Q: What is the target?

A: It is a response regulator from Candidatus Nitrososphaera evergladensis, described as having CheY-like receiver, AAA-type ATPase and DNA-binding domains. The sequence used may cover just one domain.

Q: The target sequence is: MVTRAPRRTAFQGRPRLLVVDDEEDILDVIEEMLKSNNPPIQVDTFTDPERALKHFRDKREGYYSVVLSDVRMPRMSGFVFAREIRNLSHKVKIIMMSAFEMNKNEFDSVWPMLHISEFVSKPFTRDQLVRAVTKYMDMGDTSATAGKDDESMYLS

The starting design, a 65-residue minibinder, is: NREKEEALKRLIDLFDAMLEKGEVTPEDYKELEEIKRELLKYFPRESVEKMIDFLLKEVEAARNQ

Predicted starting complex, target first:
Amino acid sequence: MVTRAPRRTAFQGRPRLLVVDDEEDILDVIEEMLKSNNPPIQVDTFTDPERALKHFRDKREGYYSVVLSDVRMPRMSGFVFAREIRNLSHKVKIIMMSAFEMNKNEFDSVWPMLHISEFVSKPFTRDQLVRAVTKYMDMGDTSATAGKDDESMYLS
Amino acid sequence: NREKEEALKRLIDLFDAMLEKGEVTPEDYKELEEIKRELLKYFPRESVEKMIDFLLKEVEAARNQ
């Protein structure tokens, strides 16, 4: 039996998502899809990756459980942004959005240091977005989602 | 390995530059081939080629805005 360390919550207790995409219309859609979910998913959106980084740095570890970033952004691509996020946190889950498909395993064979959890192809449906995000947000939530608390306690 | 990490950094930086320009110049293709040769020392050809193809598709999509 594996003993699990106690988990400490240093903020409001619900994990939050950080979203970066230079297209404000895309952010509006993502925000609506996530906030209209049941339960609603907490999200902060940014069009500017530099401002997103500053905001991420100003928060305590674990304030954001998932970062969702577009690959194609001016001045700082999503991969540069992901690299900067990894310089700040090795725990946060990073999801990339792209108009094109990328196999996670093939990406990881070249860039394992970025630890990209998943690529989501645009355009996406509400179900696709919510499924991708919630797959990784449950890391700090002990609610009765899929998987057993006992399993979660000992495998985490 | 410093050389592996430098090649990856060069690739990300080159991608950033090509996105900002919205195009891939002959000089960019030349640098990309140099980066590819370095990456092939460390990574499988299929993985490197798929990664580069993905990045070029993203740049082309930016151009057609």
């Amino acid at each position: 039996m594996v003993t699990r360390a106690p988990r400490r919550t240093a903020f409001q207790g619900r994990p939050r998502l950080l979203v970066v995409d230079d297209e404000e219309d895309i952010l509006d859609v993502i925000e609506e899809m996530l906030k209209s979910n049941n339960p609603p998913i907490q999200v902060d959106t940014f069009t500017d990756p530099e401002r997103a980084l500053k905001h991420f740095r100003d928060k305590r570890e674990g304030y954001y459980s998932v970062v969702l970033s577009d690959v194609r952004m001016p001045r700082m691509s999503g991969f540069v942004f992901a690299r900067e996020i990894r310089n700040l946190s090795h725990k946060v889950k990073i999801i990339m959005m792209s108009a094109f498909e990328m196999n996670k395993n093939e990406f990881d064979s070249v860039w394992p240091m970025l630890h990209i959890s998943e690529f989501v192809s645009k355009p996406f449906t509400r179900d696709q977005l919510v499924r991708a995000v919630t797959k990784y947000m449950d890391m700090g939530d002990t609610s009765a989602t899929a998987g057993k608390d006992d399993e979660s306690m000992y495998l985490s | 390995n410093r050389e592996k990490e430098e090649a990856l950094k060069r690739l990300i930086d080159l991608f950033d530059a090509m996105l900002e320009k919205g195009e891939v110049t002959p000089e960019d293709y030349k640098e990309l081939e140099e980066i590819k040769r370095e990456l092939l020392k460390y990574f499988p050809r299929e993985s490197v080629e798929k990664m580069i193809d993905f990045l070029l598709k993203e740049v082309e999509a930016a151009r057609n805005q």

Where do they meet?

A: The binder's first and third helices cover a hydrophobic target patch that includes Val71, Phe79, Phe100, Phe107, Val110 and Trp111. Around it lie the target's Arg72, Arg75, Ser77, Arg83 and Glu106. All structures and outcomes here are computed, so experiments might show something different.

Q: Each trial edits the best binder so far, the parent. Should the first edit, Glu58His, make it bind worse?

A: Yes, far worse, by prediction. Glu58, in the third helix, forms a salt bridge with the target's Arg72, hydrogen-bonds to Ser98 and lies against Val71 and Phe100. The variant cannot be placed reliably, plausibly because histidine lacks the negative charge that pairs with arginine.

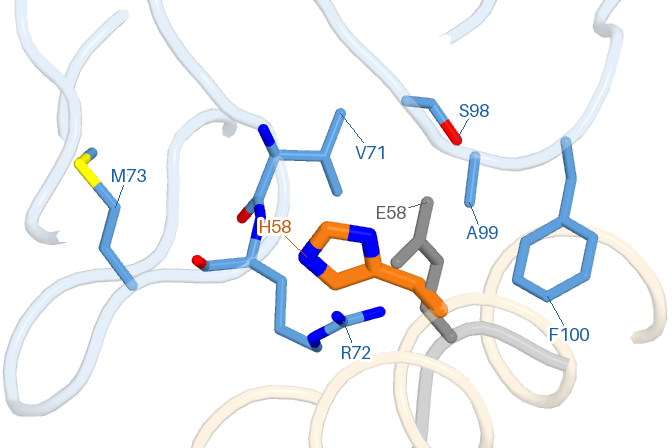
Glu58His overlaid on the parent's pose near target Arg72, Ser98 and Phe100, with the old side chain gray, the new one orange and target residues blue. In every panel, a dashed line is a polar contact in that particular model; the description keeps to bonds found in a majority of the models.

Q: Would Leu8Phe with Ser47Phe count as affinity maturation?

A: No, predicted affinity erodes sharply. Leu8, in the first helix, rests on the target's Val110 and Trp111, while Ser47, in the third, hydrogen-bonds to its Ser109. No dependable binding mode emerges. Crowding by either ring, or the loss of the hydroxyl, could be responsible.

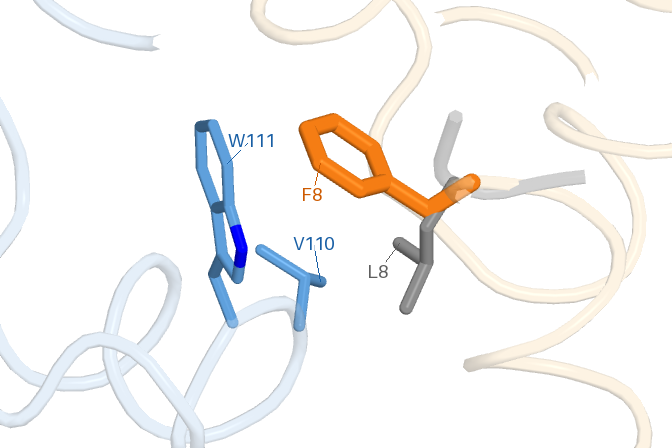
Leu8Phe beside target Val110 and Trp111.

Q: Would Phe54Leu disrupt binding?

A: Yes, severely in the model. Phe54 sits at the center of the interface, reaching from the third helix to the target's Val71, Phe79, Phe119 and much of the stretch from Ser98 to Met102. With leucine, the complex becomes uncertain. The smaller side chain probably cannot fill the space a flat ring occupies.

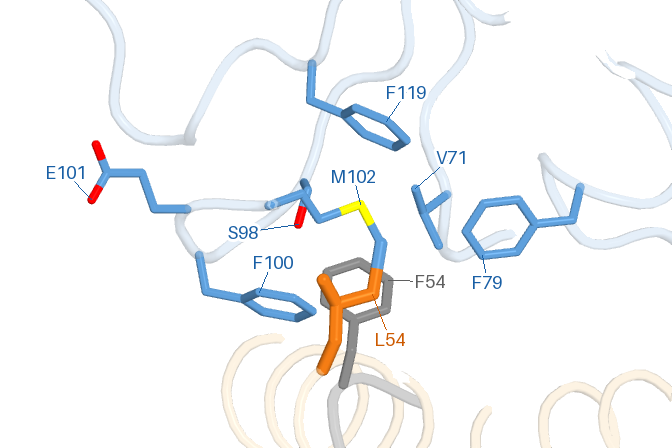
Phe54Leu among target Val71, Phe79, Phe100, Met102 and Phe119.

Q: Should Leu8Tyr with Glu58Thr bind worse than the parent?

A: Yes, it is predicted to be worse, with no trustworthy placement. Tyrosine adds bulk beside the target's Val110 and Trp111, and threonine is too short and uncharged to replace the salt bridge to its Arg72. Either edit could explain the loss.

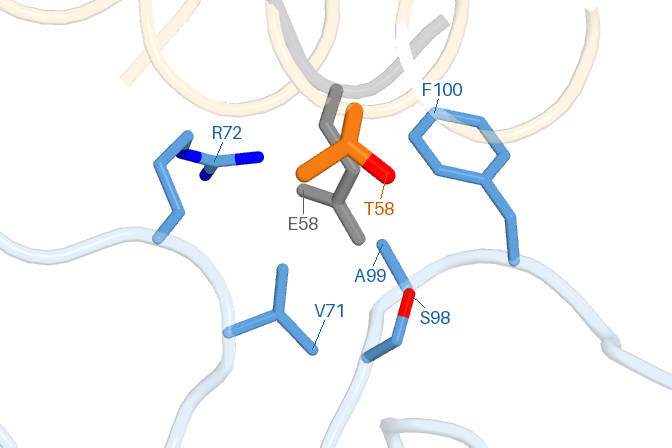
Glu58Thr overlaid on the parent's pose near target Val71, Arg72 and Ser98.

Q: Would Asp16Asn with Lys57Tyr improve affinity?

A: No, computed affinity falls steeply. Asp16, in the first helix, hydrogen-bonds to the backbone and side chain of the target's Ser77 and touches Val80. Lys57, in the third, lies along target Phe100. The variant's position is unresolved, and this trial cannot separate the two edits.

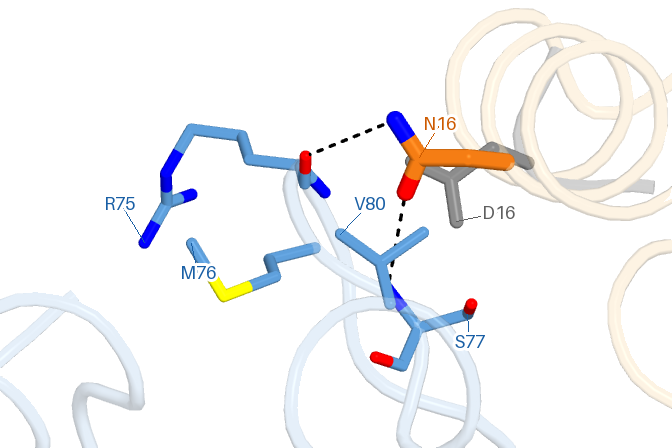
Asp16Asn near target Arg75, Ser77 and Val80.

Q: Would Leu55Asp with Ala62Trp disturb binding?

A: Yes, the predicted disruption is large, and the docking is unreliable. In the parent's third helix, Leu55 meets the target's Phe79 and Ala62 meets its Arg72. Burying a charge against an aromatic ring is usually costly, and tryptophan may crowd the arginine, so both edits are suspects.

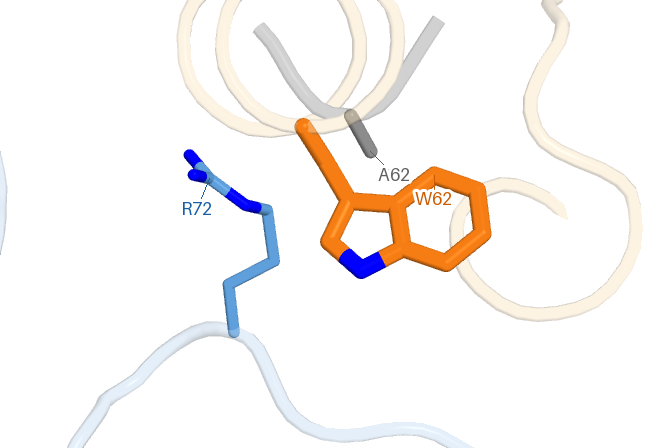
Ala62Trp overlaid on the parent's pose beside target Arg72.

Q: Is Val48Phe likely to bind less well than the parent?

A: Yes, weaker binding is expected. Val48, in the third helix, only grazes the target's Val110, and the variant has no well-defined binding mode. So faint a contact explains little, though the ring might disturb the binder's own core.

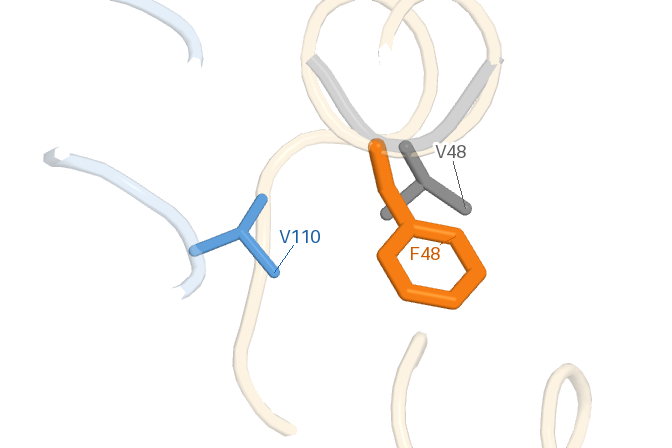
Val48Phe beside target Val110.

Q: Would Lys9Asp with Glu20Asp be an affinity-maturing change?

A: Yes, the predicted gain is large, and this becomes the parent. Both edits are in the first helix. Lys9 hardly reaches the target's Arg83, whereas Asp9 forms a salt bridge with it, and binder Ile12 gains contact with that arginine too. Glu20 lies against target Arg75 and hydrogen-bonds to its backbone, while the shorter Asp20 only brushes it. Turning like charges into opposite ones near Arg83 is an appealing explanation, but neither edit is tested alone.

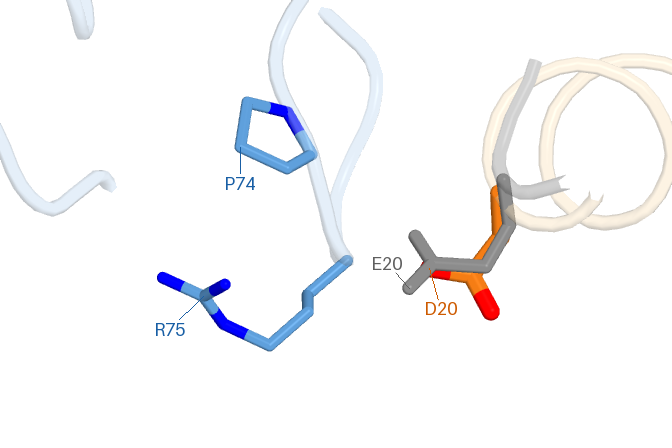
Glu20Asp near target Pro74 and Arg75.

Q: Would Asp16Tyr disrupt this new parent's binding?

A: Yes, heavily, according to the prediction. Aspartate makes two hydrogen bonds with the target's Ser77, and with tyrosine no convincing complex forms. The ring is probably too large to keep that close polar fit.

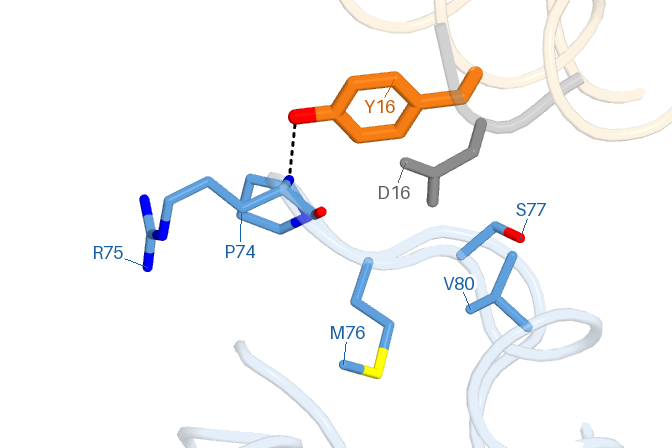
Asp16Tyr near target Arg75, Ser77 and Val80.

Q: Should Phe43Met with Glu58Gly bind worse than the parent?

A: Yes, much worse in the model, and its placement is doubtful. Phe43, in a binder loop, touches the target's Ser109 and Val110. Glycine at 58 gives up the bonds to target Arg72 and Ser98 and may loosen the helix. That fits the other Glu58 replacements, although methionine may contribute.

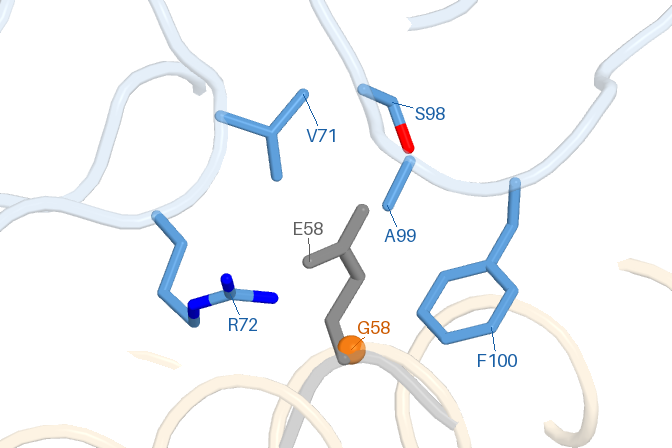
Glu58Gly overlaid on the parent's pose near target Arg72, Ser98 and Phe100.

Q: Would Asp16Asn on its own raise affinity?

A: Yes, predicted affinity rises, and the edit is carried forward. Asparagine keeps both hydrogen bonds to the target's Ser77 and the contact with Val80, then adds a hydrogen bond to the backbone of Arg75. Its amide can donate as well as accept, which seems to suit this loop. That casts suspicion on Lys57Tyr in the earlier pair, though the parent has since changed.

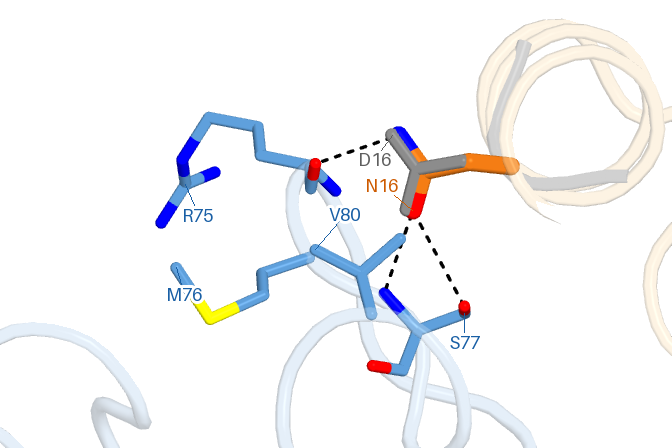
Asp16Asn beside target Arg75, Met76, Ser77 and Val80.

Q: Would Phe43Leu with Met51Phe disrupt binding?

A: No, modelled binding is enhanced, and both edits join the parent. Leu43 keeps the loop's contact with the target's Val110. In the third helix, Met51 touches target Phe107, Val110 and Trp111, whereas Phe51 trades Trp111 for Phe79. Binder Leu8 loses touch with target Met113, and Leu19 with Ser77. An extra ring may suit this aromatic patch, but the credit belongs to the pair.

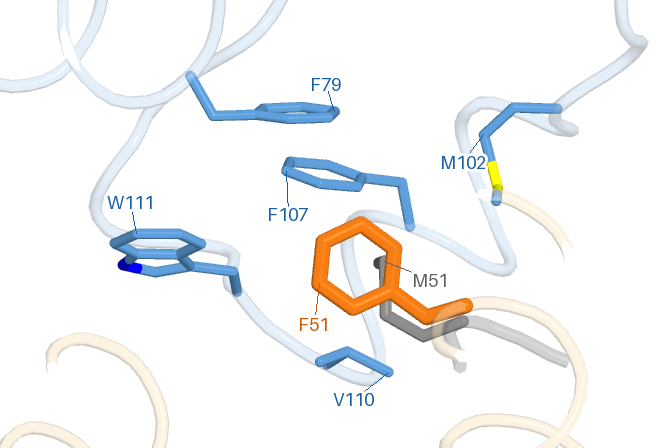
Meт51Phe among target Phe79, Phe107, Val110 and Trp111.

Q: Should Asn16Val with Gln65Lys bind worse than the parent?

A: Yes, the prediction is worse. Valine touches the target's Arg75 and Ser77 but cannot replace asparagine's hydrogen bonds. At the binder's C-terminus, Lys65 swaps a hydrogen bond to target Arg72 for a salt bridge with Glu23. Binder Glu58 shifts from target Val71 toward Ala99, Ile12 loses Val80, and Asp13 loses its salt bridge to Arg83. The lost polar bonds may outweigh the gains, though neither edit is isolated.

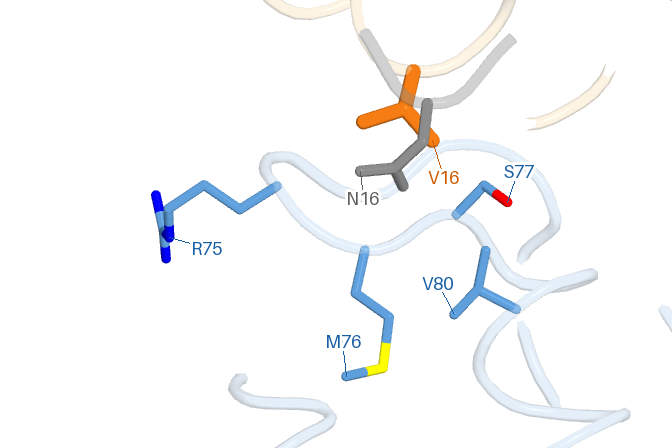
Asn16Val near target Arg75, Ser77 and Val80.

Q: Would Lys50His mature affinity?

A: No, predicted affinity stays about flat, so the parent stands. Lys50, in the third helix, forms a salt bridge with the target's Glu106, and histidine offers a hydrogen bond instead. Binder Asn16 loses its bond to the side chain of target Ser77, and Phe51 loses contact with Val110. A neutral partner for Glu106 appears adequate.

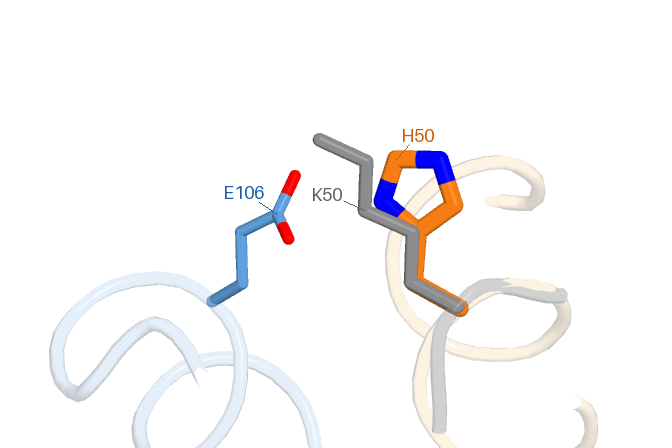
Lys50His beside target Glu106.

Q: Would Lys57Glu interfere with binding?

A: No, computed binding looks undisturbed, and the parent is kept. Both side chains lie against the target's Phe100. That contact presumably comes from their carbon stems, so the sign of the charge matters little.

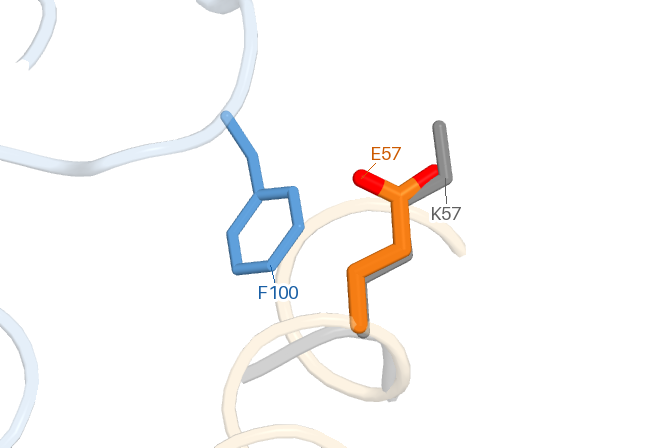
Lys57Glu beside target Phe100.

Q: Should Leu19Thr bind less well than the parent?

A: Yes, it is expected to bind worse. Both residues reach the target's Arg72 from the first helix, and the backbone of binder Glu58 even gains a hydrogen bond to that arginine. The contacts do not explain the decline, but threonine offers less hydrophobic surface and favors helices less.

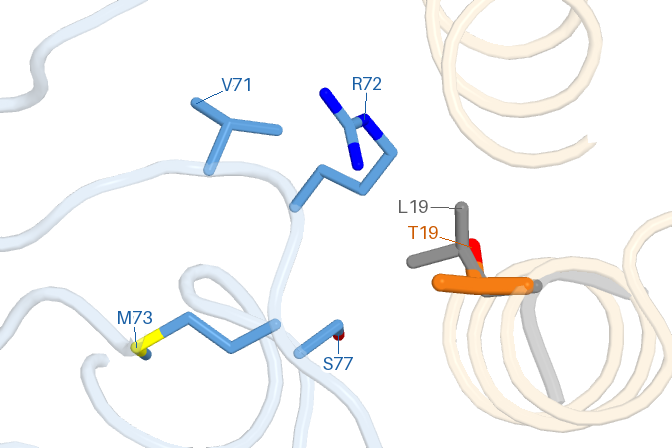
Leu19Thr near target Val71, Arg72 and Ser77.

Q: Would Lys50Leu be considered affinity-maturing?

A: No, modelled affinity is about the same, and the edit is not kept. Leucine touches the target's Glu106 without a salt bridge. Binder Ser47 moves its hydrogen bond from target Ser109 to Glu106, perhaps compensating, while Asn16 loses contact with Val80. As with histidine, the lysine's charge seems dispensable.

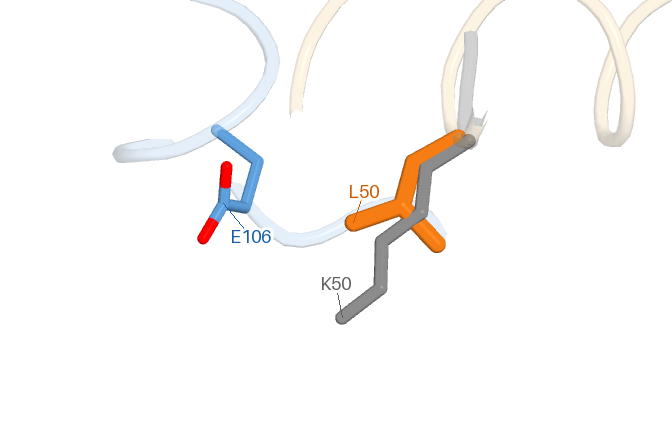
Lys50Leu beside target Glu106.

Q: Would Ala61Met disrupt binding?

A: No, predicted binding is essentially unchanged, so the parent stays. Ala61, late in the third helix, touches the target's Arg72 and Phe100. Methionine keeps both and adds Ala99, suggesting room at this edge but little reward for filling it.

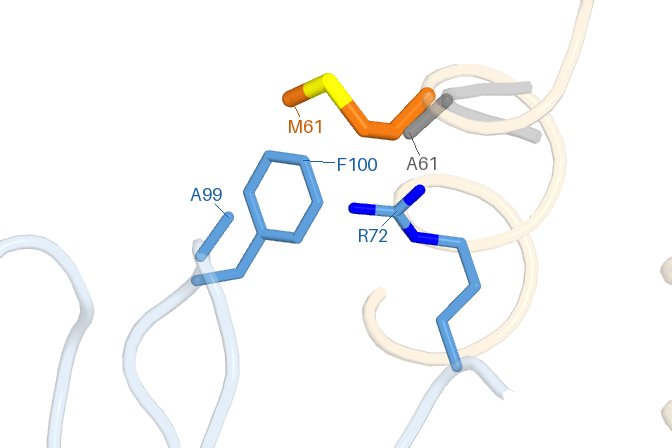
Ala61Met near target Arg72, Ala99 and Phe100.

Q: Which design is best overall?

A: It is the one carrying Lys9Asp, Glu20Asp, Asp16Asn, Phe43Leu and Met51Phe. It is predicted to bind far better than the start, through a confidently modelled interface in which Asp20 hydrogen-bonds to the backbone of target Arg75.

Its sequence is: NREKEEALDRLIDLFNAMLDKGEVTPEDYKELEEIKRELLKYLPRESVEKFIDFLLKEVEAARNQ

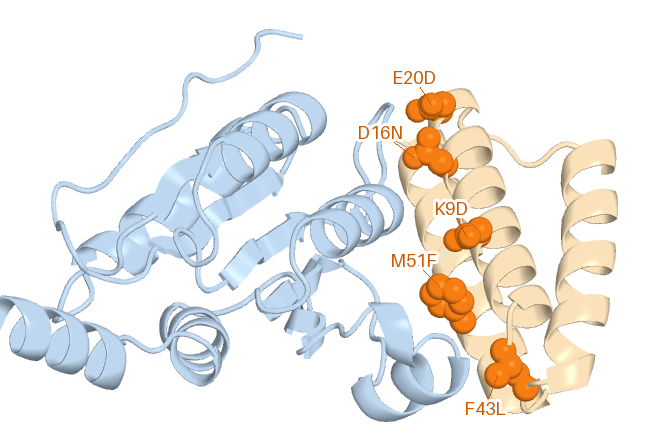
The final complex, with the target pale blue, the binder pale orange and side chains that differ from the start as orange spheres.

Q: What does this target want from a binder?

A: The predictions favor a hydrophobic center with well-matched polar groups around it. Binder Phe54 fills the space among the target's Val71, Phe79 and Phe100, supported by Leu8, Ile12, Phe15 and Leu55. Phe51 and Leu43 are favored as a pair.

At the rim, they favor Glu58 facing the target's Arg72 and Ser98, a small amide at 16 for its loop from Arg75 to Ser77, and leucine at 19. Asp9, introduced together with Asp20, joins Asp13 in pairing with target Arg83. Binder positions 50, 57 and 61 tolerate the single edits tried, without gain.

The predictions argue against shrinking Phe54, replacing Glu58, putting threonine at 19, or placing large rings at 16 or 48. Rings at 8, 47, 57 or 62, aspartate at 55 and valine at 16 also merit caution, though each appears only alongside another edit.